# Side-chain swaps in a minibinder against Cu-Zn superoxide dismutase

A single aromatic residue, a phenylalanine, stands out in a loop-rich, acidic site on the Cu-Zn superoxide dismutase of Alphaproteobacteria. A 79-residue minibinder faces this site with two helices.

Target sequence: MKTLFSTAAAMLLLATPLAAQQTSQTAIANFVSKDGKANGRAALTDADKGVLIEVDVSDLPPGTWVAFHVHESGKCDHTDGHKAAGAHFNPTEVEHGFLSVTGPHAGDMPNQYVGQDGVMRAQVFNAFVSLDETDNGIRGRALMVHARADDNRSQPAGDAGDRLACAVIE

Starting binder: QTRAEKIQDAIDAIKQQMQDLNAKFWEIMGKLRLLIRALQSIGDKEGAEAVKAAFKAALKGHKALQKPLKERLAYVKSQ

Structure prediction before any mutation:
Amino acid sequence: MKTLFSTAAAMLLLATPLAAQQTSQTAIANFVSKDGKANGRAALTDADKGVLIEVDVSDLPPGTWVAFHVHESGKCDHTDGHKAAGAHFNPTEVEHGFLSVTGPHAGDMPNQYVGQDGVMRAQVFNAFVSLDETDNGIRGRALMVHARADDNRSQPAGDAGDRLACAVIE
Amino acid sequence: QTRAEKIQDAIDAIKQQMQDLNAKFWEIMGKLRLLIRALQSIGDKEGAEAVKAAFKAALKGHKALQKPLKERLAYVKSQ
Repeated sequence: MKTLFSTAAAMLLLATPLAAQQTSQTAIANFVSKDGKANGRAALTDADKGVLIEVDVSDLPPGTWVAFHVHESGKCDHTDGHKAAGAHFNPTEVEHGFLSVTGPHAGDMPNQYVGQDGVMRAQVFNAFVSLDETDNGIRGRALMVHARADDNRSQPAGDAGDRLACAVIE
Repeated sequence: QTRAEKIQDAIDAIKQQMQDLNAKFWEIMGKLRLLIRALQSIGDKEGAEAVKAAFKAALKGHKALQKPLKERLAYVKSQ
């Protein structure tokens, strides 16, 4: 009995998916608290019009709004309050904040809510950034959670307070 | 209209022009990014690198357009 049809079908199926496939770039970011403890993770997906950031960070002030930004440097050193991460990612050299006429920074993103369990769970789309190796690329930079909400206007950082959690975008 | 009101109007106009330039810049960057990805998807590495160079040049040009507006804004605020 001839098995010729089974081999031909398998070859056609393998060739077609490879020729048609295009996948988005992805990145991960693992959070380090102000005390150096691992306390969260983000998954970043490069889309046609920006980056989708899905994030879960624990041990944050329950029932509060907190600032959430991309910082310029991928250096999360809790021993210096994560200051090594530098300023907000700002490749266009504009003012801070969504309520500033000249803003926002590319690294500026909306405030996120911390639930009663002390966990920030969020999905944020940033249309000003990418995971490409371009000047607006954020791979190798940092995600930052602050102690207070960003007021979206005060220079240079929205009066957001201490840096509670930091993650290098890898 | 008072002098203070005229100064504030000039501040607002400069800020609006800076915001309009920033919005246009990000529109252009979005198009260049899609072009980079399209060229990569067909294996045109040389074309993708050329568009990345154009992206870098556009950012440099944008900063050069913003710089005199920042300087003018600072001057007008000091009046």

All structures and effects on binding here are computational judgments of a predicted interface, not measurements. Each mutant is made from and compared with the parent, the best design so far. Swapped residues always belong to the binder, and the residues they contact to the target.

1. Arg33 to Leu and Lys56 to Gln. Arg33 forms salt bridges with target Asp46 and Asp132, while Lys56 only grazes Asp135. The modelled interaction gets weaker. The binder can no longer be placed reliably, probably because leucine offers the two carboxylates neither charge nor hydrogen bonds.

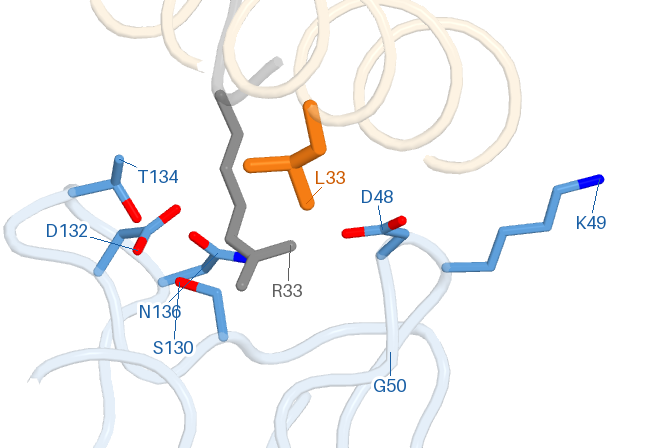
Arg33 to Leu, with the old side chain gray, the new one orange, and target residues including Asp48, Ser130 and Asp132 blue. The close-ups each come from a single predicted structure, whose polar contacts are dashed; the description keeps to bonds found in a majority of the models.

2. Trp26 to Ile and Lys70 to His. Trp26 lies against target Pro91, Thr92, Ala106, Phe128 and Asn136, and Lys70 pairs with Glu93. This mutant has a weaker modelled interaction. Its placement is uncertain; isoleucine may be too small to span the tryptophan's patch, though either swap could contribute.

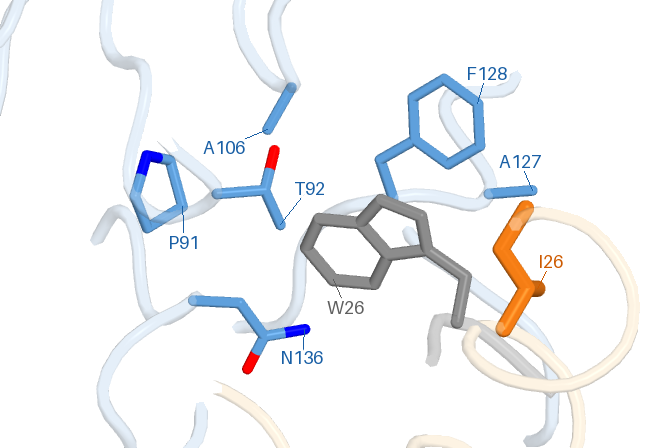
Trp26 to Ile, near target Pro91, Thr92 and Phe128.

3. Arg33 to Lys and Ile36 to Leu. Arg33 bridges target Asp46 and Asp132, and Ile36 just reaches Thr134. The modelled interaction gets much stronger, and this mutant becomes the parent. Lys33 keeps both bridges and hydrogen-bonds to Ser130, while Leu36 rests on Asp132. The compact amine may fit better among the acids, but the two swaps are not separated.

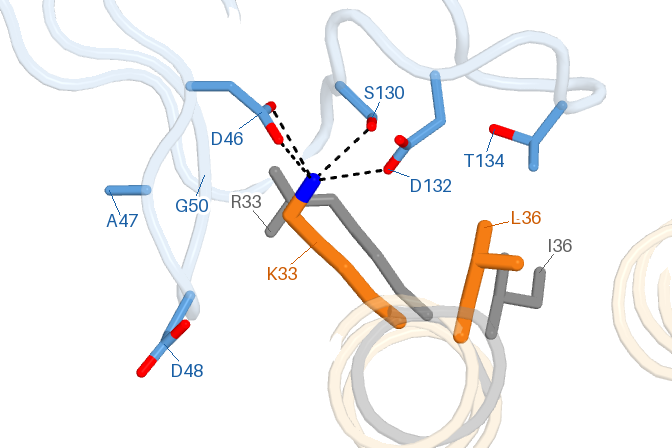
Arg33 to Lys and Ile36 to Leu, with target Asp46, Ser130 and Asp132.

4. Asn22 to Gln, Phe55 to Gln and Leu59 to Ile. Asn22 hydrogen-bonds to the backbone of target Thr102, Phe55 touches Thr134, and Leu59 covers Pro91, Thr92 and Asp135. Together the swaps weaken the modelled interaction. Gln22 bonds to Gly103 instead, Gln55 skims Thr134, and Ile59 retains only Asp135. Uncovering Pro91 and Thr92 is one plausible cost.

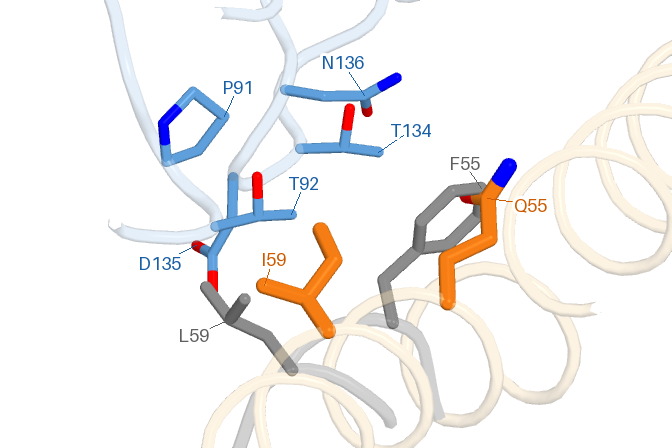
Leu59 to Ile and Phe55 to Gln, with target Pro91, Thr134 and Asp135.

5. Lys15 to Leu, Phe25 to Leu and Arg37 to Val. Lys15 touches target Val101 and Thr102, Phe25 meets Thr92, and Arg37 bridges Asp46 and Asp48. The modelled interaction weakens. Leu25 still meets Thr92, but Leu15 loses Thr102 and Val37 merely rests on Asp48. The missing salt bridges are the likeliest cause.

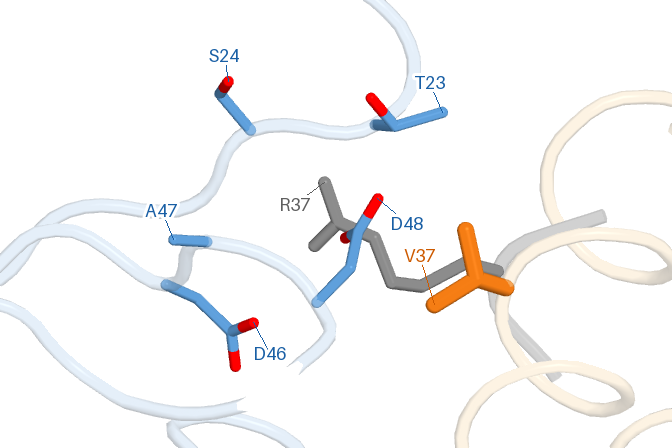
Arg37 to Val, beside target Asp46 and Asp48.

6. Lys15 to Glu, Leu36 to Lys and Leu59 to Met. Lys15 contacts target Val101 and Thr102, Leu36 contacts Asp132, and Leu59 spans Pro91, Thr92 and Asp135. The result is a weaker modelled interaction. Met59 preserves its contacts, but Glu15 loses Thr102 and Lys36 hardly engages. Binder Lys33 also loses its Asp132 bridge, perhaps disturbed by the new charge nearby.

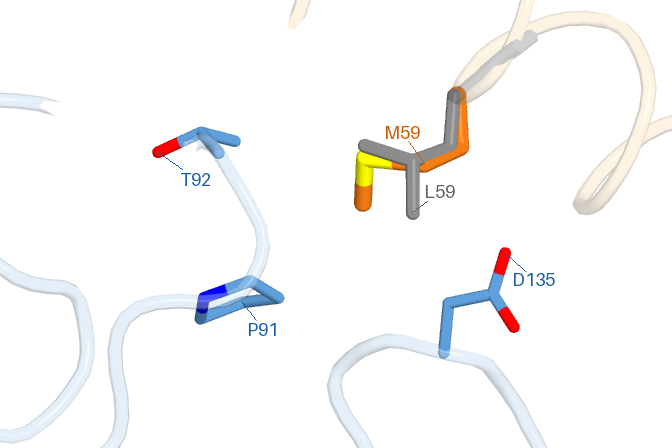
Leu59 to Met, with target Pro91, Thr92 and Asp135.

7. Met18 to Lys, Asn22 to Leu and Leu59 to Ile. Met18 and Asn22 contact target Thr102, while Leu59 covers Pro91, Thr92 and Asp135. The modelled interaction gets much weaker. Lys18 stays on Thr102 and Leu22 finds Thr92, Val94 and Gly103, but Ile59 again keeps only Asp135. Isoleucine's branching or the charge at position 18 may outweigh the added packing.

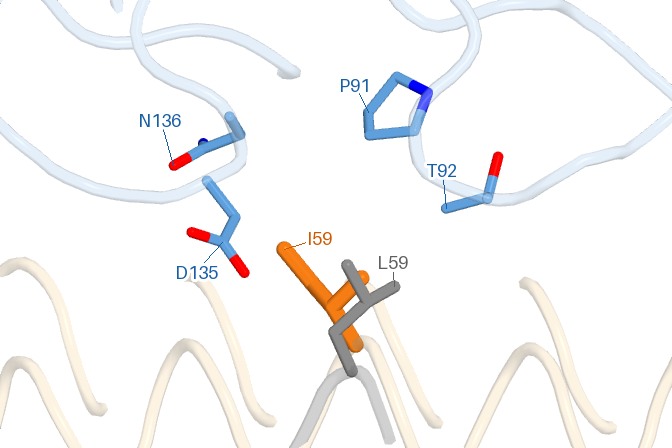
Leu59 to Ile, with target Pro91, Thr92 and Asp135.

8. Leu34 to Tyr and Lys63 to Asn. Leu34 leans on target Asp48, and Lys63 forms a salt bridge with Glu93. A large weakening of the modelled interaction follows. Tyr34 scarcely meets Asp48, while Asn63 turns to Thr92 and the Pro91 backbone. A short neutral amide probably cannot replace the charge pair, though the tyrosine may share responsibility.

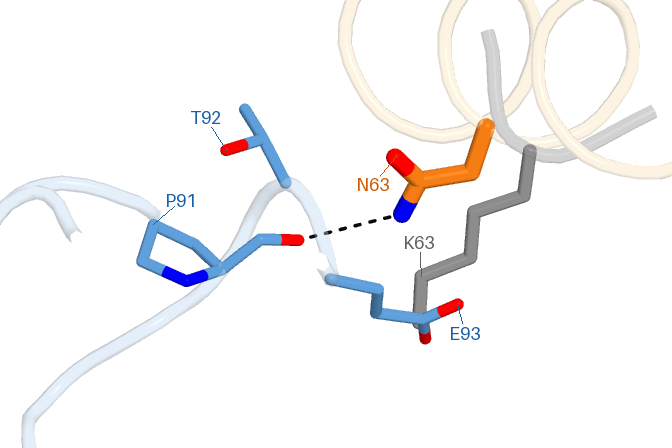
Lys63 to Asn, beside target Pro91, Thr92 and Glu93.

9. Lys33 to Arg and Arg37 to Met. Between them, the old residues bridge target Asp46, Asp48 and Asp132. The modelled interaction becomes far weaker. No dependable arrangement emerges, plausibly because the mutant both reverses a swap from mutant 3 and removes a positive charge from the acidic cluster.

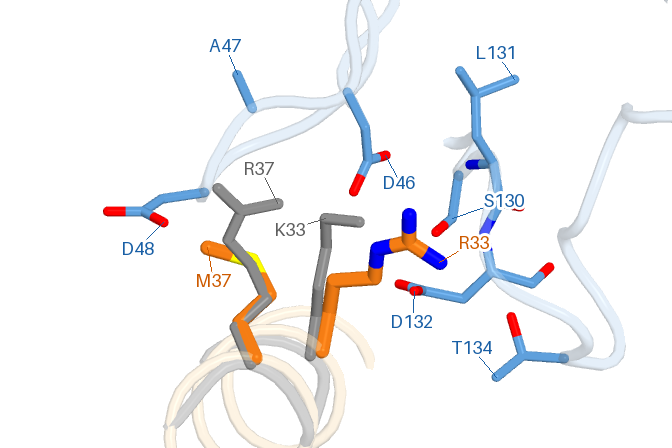
Lys33 to Arg and Arg37 to Met, laid onto the parent's pose beside target Asp46, Asp48 and Asp132.

10. Lys15 to Val, Met18 to Ile and Arg37 to Glu. The first two touch target Thr102, and Arg37 pairs with Asp46 and Asp48. The modelled interaction gets weaker. Contact with Thr102 fades, and Glu37 sits close to Asp46, Asp48 and Asp132, where like charges presumably repel.

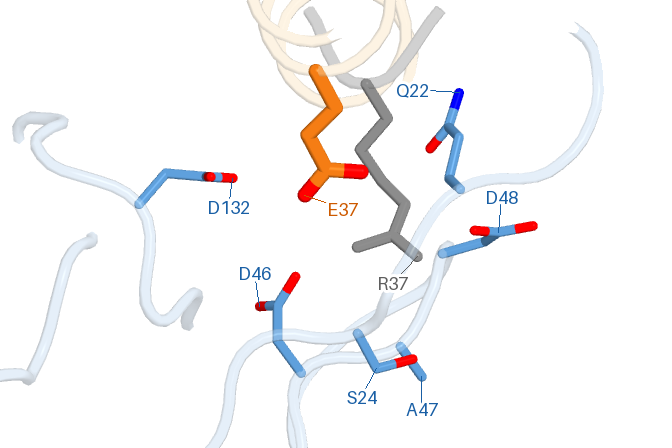
Arg37 to Glu, among target Asp46, Asp48 and Asp132.

11. Gln19 to Ala and Asn22 to Leu. Gln19 brushes the target loop from Val101 to Gly103, and Asn22 hydrogen-bonds to its backbone. The modelled interaction gets stronger, and both swaps carry forward. Ala19 settles on Val101, Leu22 meets Thr92, Val94 and Gly103, and binder His62 gains a hydrogen bond to the target's Thr92 backbone. Nonpolar packing seems to suit these valines, suggesting that mutant 7 suffers from its other swaps.

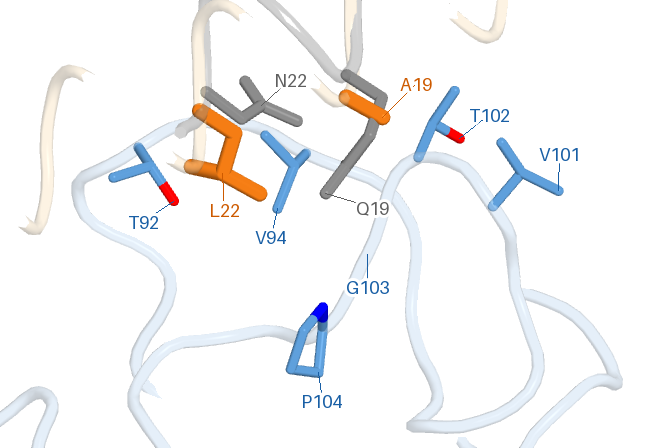
Asn22 to Leu and Gln19 to Ala, with target Thr92, Val94 and Val101.

12. Trp26 to His and Leu59 to Trp. Trp26 covers target Thr92, Ala106 and Phe128; Leu59 covers Pro91, Thr92 and Asp135. Here the modelled interaction weakens sharply. His26 reaches only Phe128, while Trp59 adds Asn136. Extra bulk at 59 apparently cannot offset a smaller ring at 26, and may itself fit poorly.

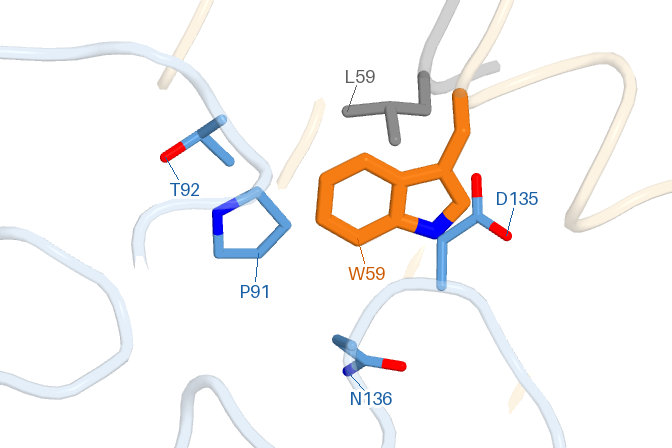
Leu59 to Trp, with target Pro91, Asp135 and Asn136.

13. Gln40 to Tyr, Phe55 to Gln and Lys56 to Arg. Gln40 grazes target Asp132, Phe55 touches Thr134, and Lys56 bridges Asp135 in this parent. The modelled interaction strengthens, making this mutant the new parent. All three new side chains make only glancing contact, although binder Lys52 now meets target Thr134. The contacts do not explain the gain.

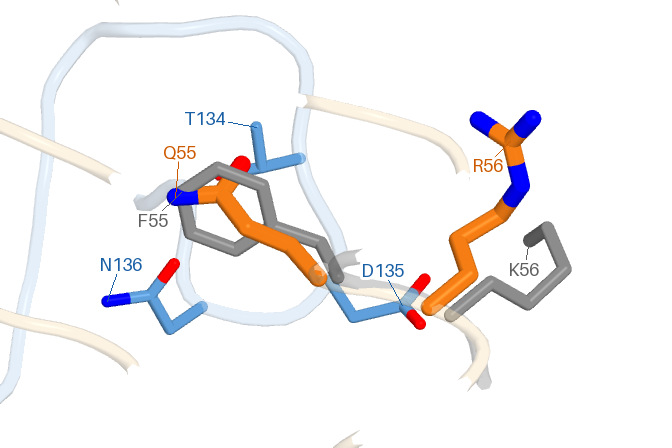
Phe55 to Gln and Lys56 to Arg, near target Thr134 and Asp135.

14. Phe25 to His and Met29 to Ile. Phe25 rests on target Thr92, and Met29 just reaches Asn136. The modelled interaction is essentially unchanged, so the parent stays. Both replacements reproduce the old contacts, suggesting some tolerance here.

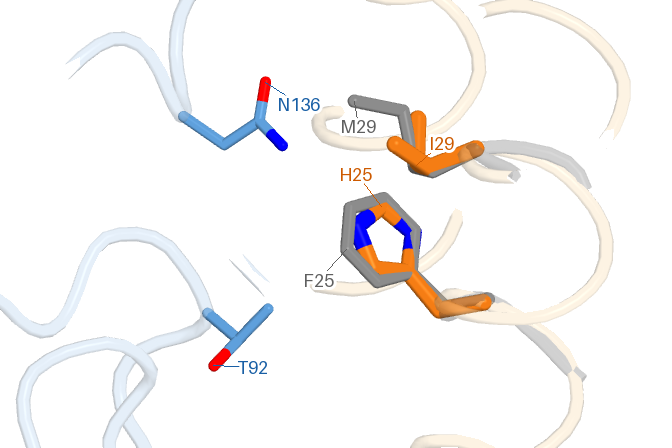
Phe25 to His and Met29 to Ile, with target Thr92 and Asn136.

15. Arg37 to Met and Ser41 to Phe. Arg37 bridges target Asp46 and Asp48, and Ser41 touches Gln22. The pair weakens the modelled interaction. Met37 only skims the acids, and Phe41 lies against Gln21 and Thr23. As with valine and glutamate at 37, loss of the positive charge probably matters.

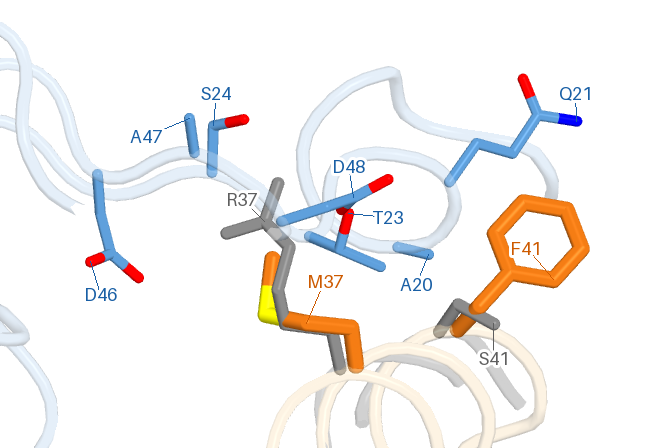
Arg37 to Met and Ser41 to Phe, with target Gln21, Thr23, Asp46 and Asp48.

16. Lys15 to Gln and Arg56 to Lys. Lys15 touches target Thr102, and Arg56 brushes Asp135. The modelled interaction holds about level, and the parent is kept. Gln15 adds Val101 and Lys56 regains the Asp135 bridge, so these contacts may count for little.

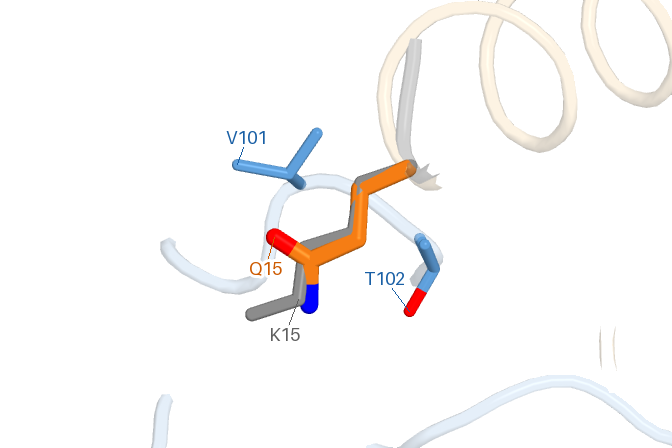
Lys15 to Gln, beside target Val101 and Thr102.

17. Lys33 to Ile and Arg56 to Leu. Lys33 engages target Asp46, Asp48, Ser130 and Asp132, whereas Arg56 hardly meets Asp135. The modelled interaction gets far weaker. As with leucine at 33, the binder has no trustworthy placement, which points to a need for positive charge there.

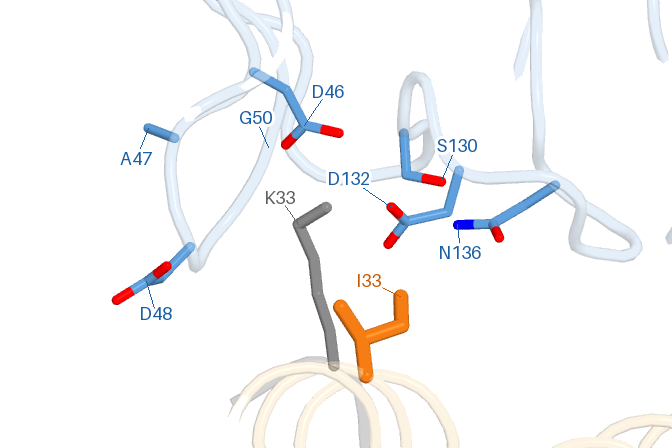
Lys33 to Ile, among target Asp46, Ser130 and Asp132.

18. Ala19 to Ile, Phe25 to Met and Trp26 to Leu. Ala19 touches target Val101, Phe25 touches Thr92, and Trp26 spans Thr92, Ala106, Phe128 and Asn136. These swaps greatly weaken the modelled interaction. The new contacts cannot be assigned with confidence, but losing the broad indole ring is a likely cause, consistent with mutants 2 and 12.

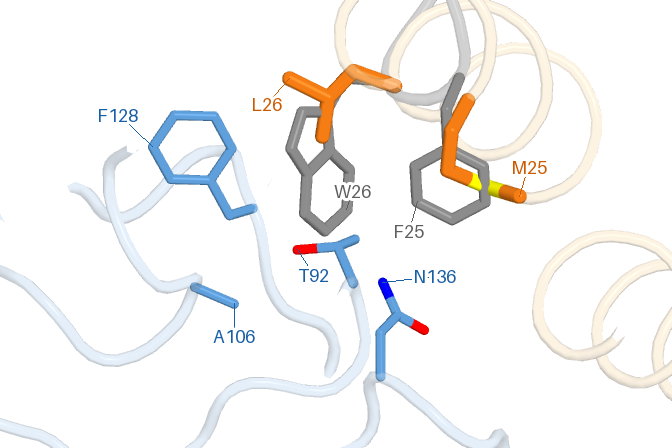
Trp26 to Leu and Phe25 to Met, with target Thr92, Ala106 and Phe128.

The best design is mutant 13, whose predicted interface is confident and much stronger than the starting one. It carries Gln19 to Ala, Asn22 to Leu, Arg33 to Lys, Ile36 to Leu, Gln40 to Tyr, Phe55 to Gln and Lys56 to Arg.

Final binder: QTRAEKIQDAIDAIKQQMADLLAKFWEIMGKLKLLLRALYSIGDKEGAEAVKAAQRAALKGHKALQKPLKERLAYVKSQ

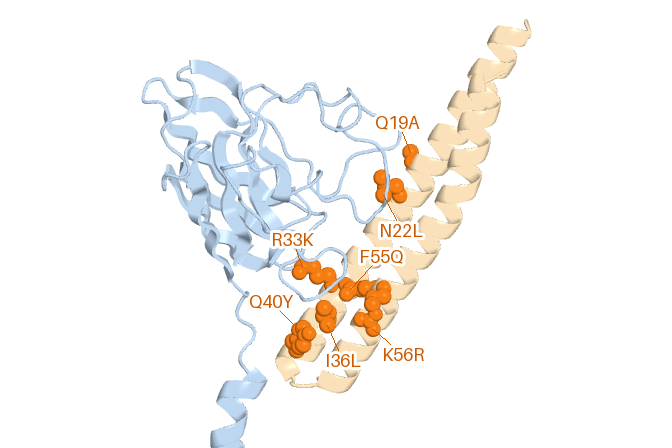
The final complex, with the target pale blue, the binder pale orange, and side chains that differ from the start as orange spheres.

Because every mutant combines swaps, the preferences of single positions remain inferences. The predictions favor positive charge facing target Asp46, Asp48 and Asp132, supplied by binder Lys33 and Arg37 with Leu36 alongside. They also favor binder Lys63 opposite target Glu93.

For packing, they favor a broad aromatic Trp26 against target Phe128, Leu59 over target Pro91 and Thr92, and nonpolar Ala19 and Leu22 against target Val101 and Val94. Binder positions 15, 25, 29 and 56 appear to tolerate modest changes. The swaps to avoid put neutral residues at 33, 37 or 63, an acid at 37, a smaller side chain at 26, or a different shape at 59.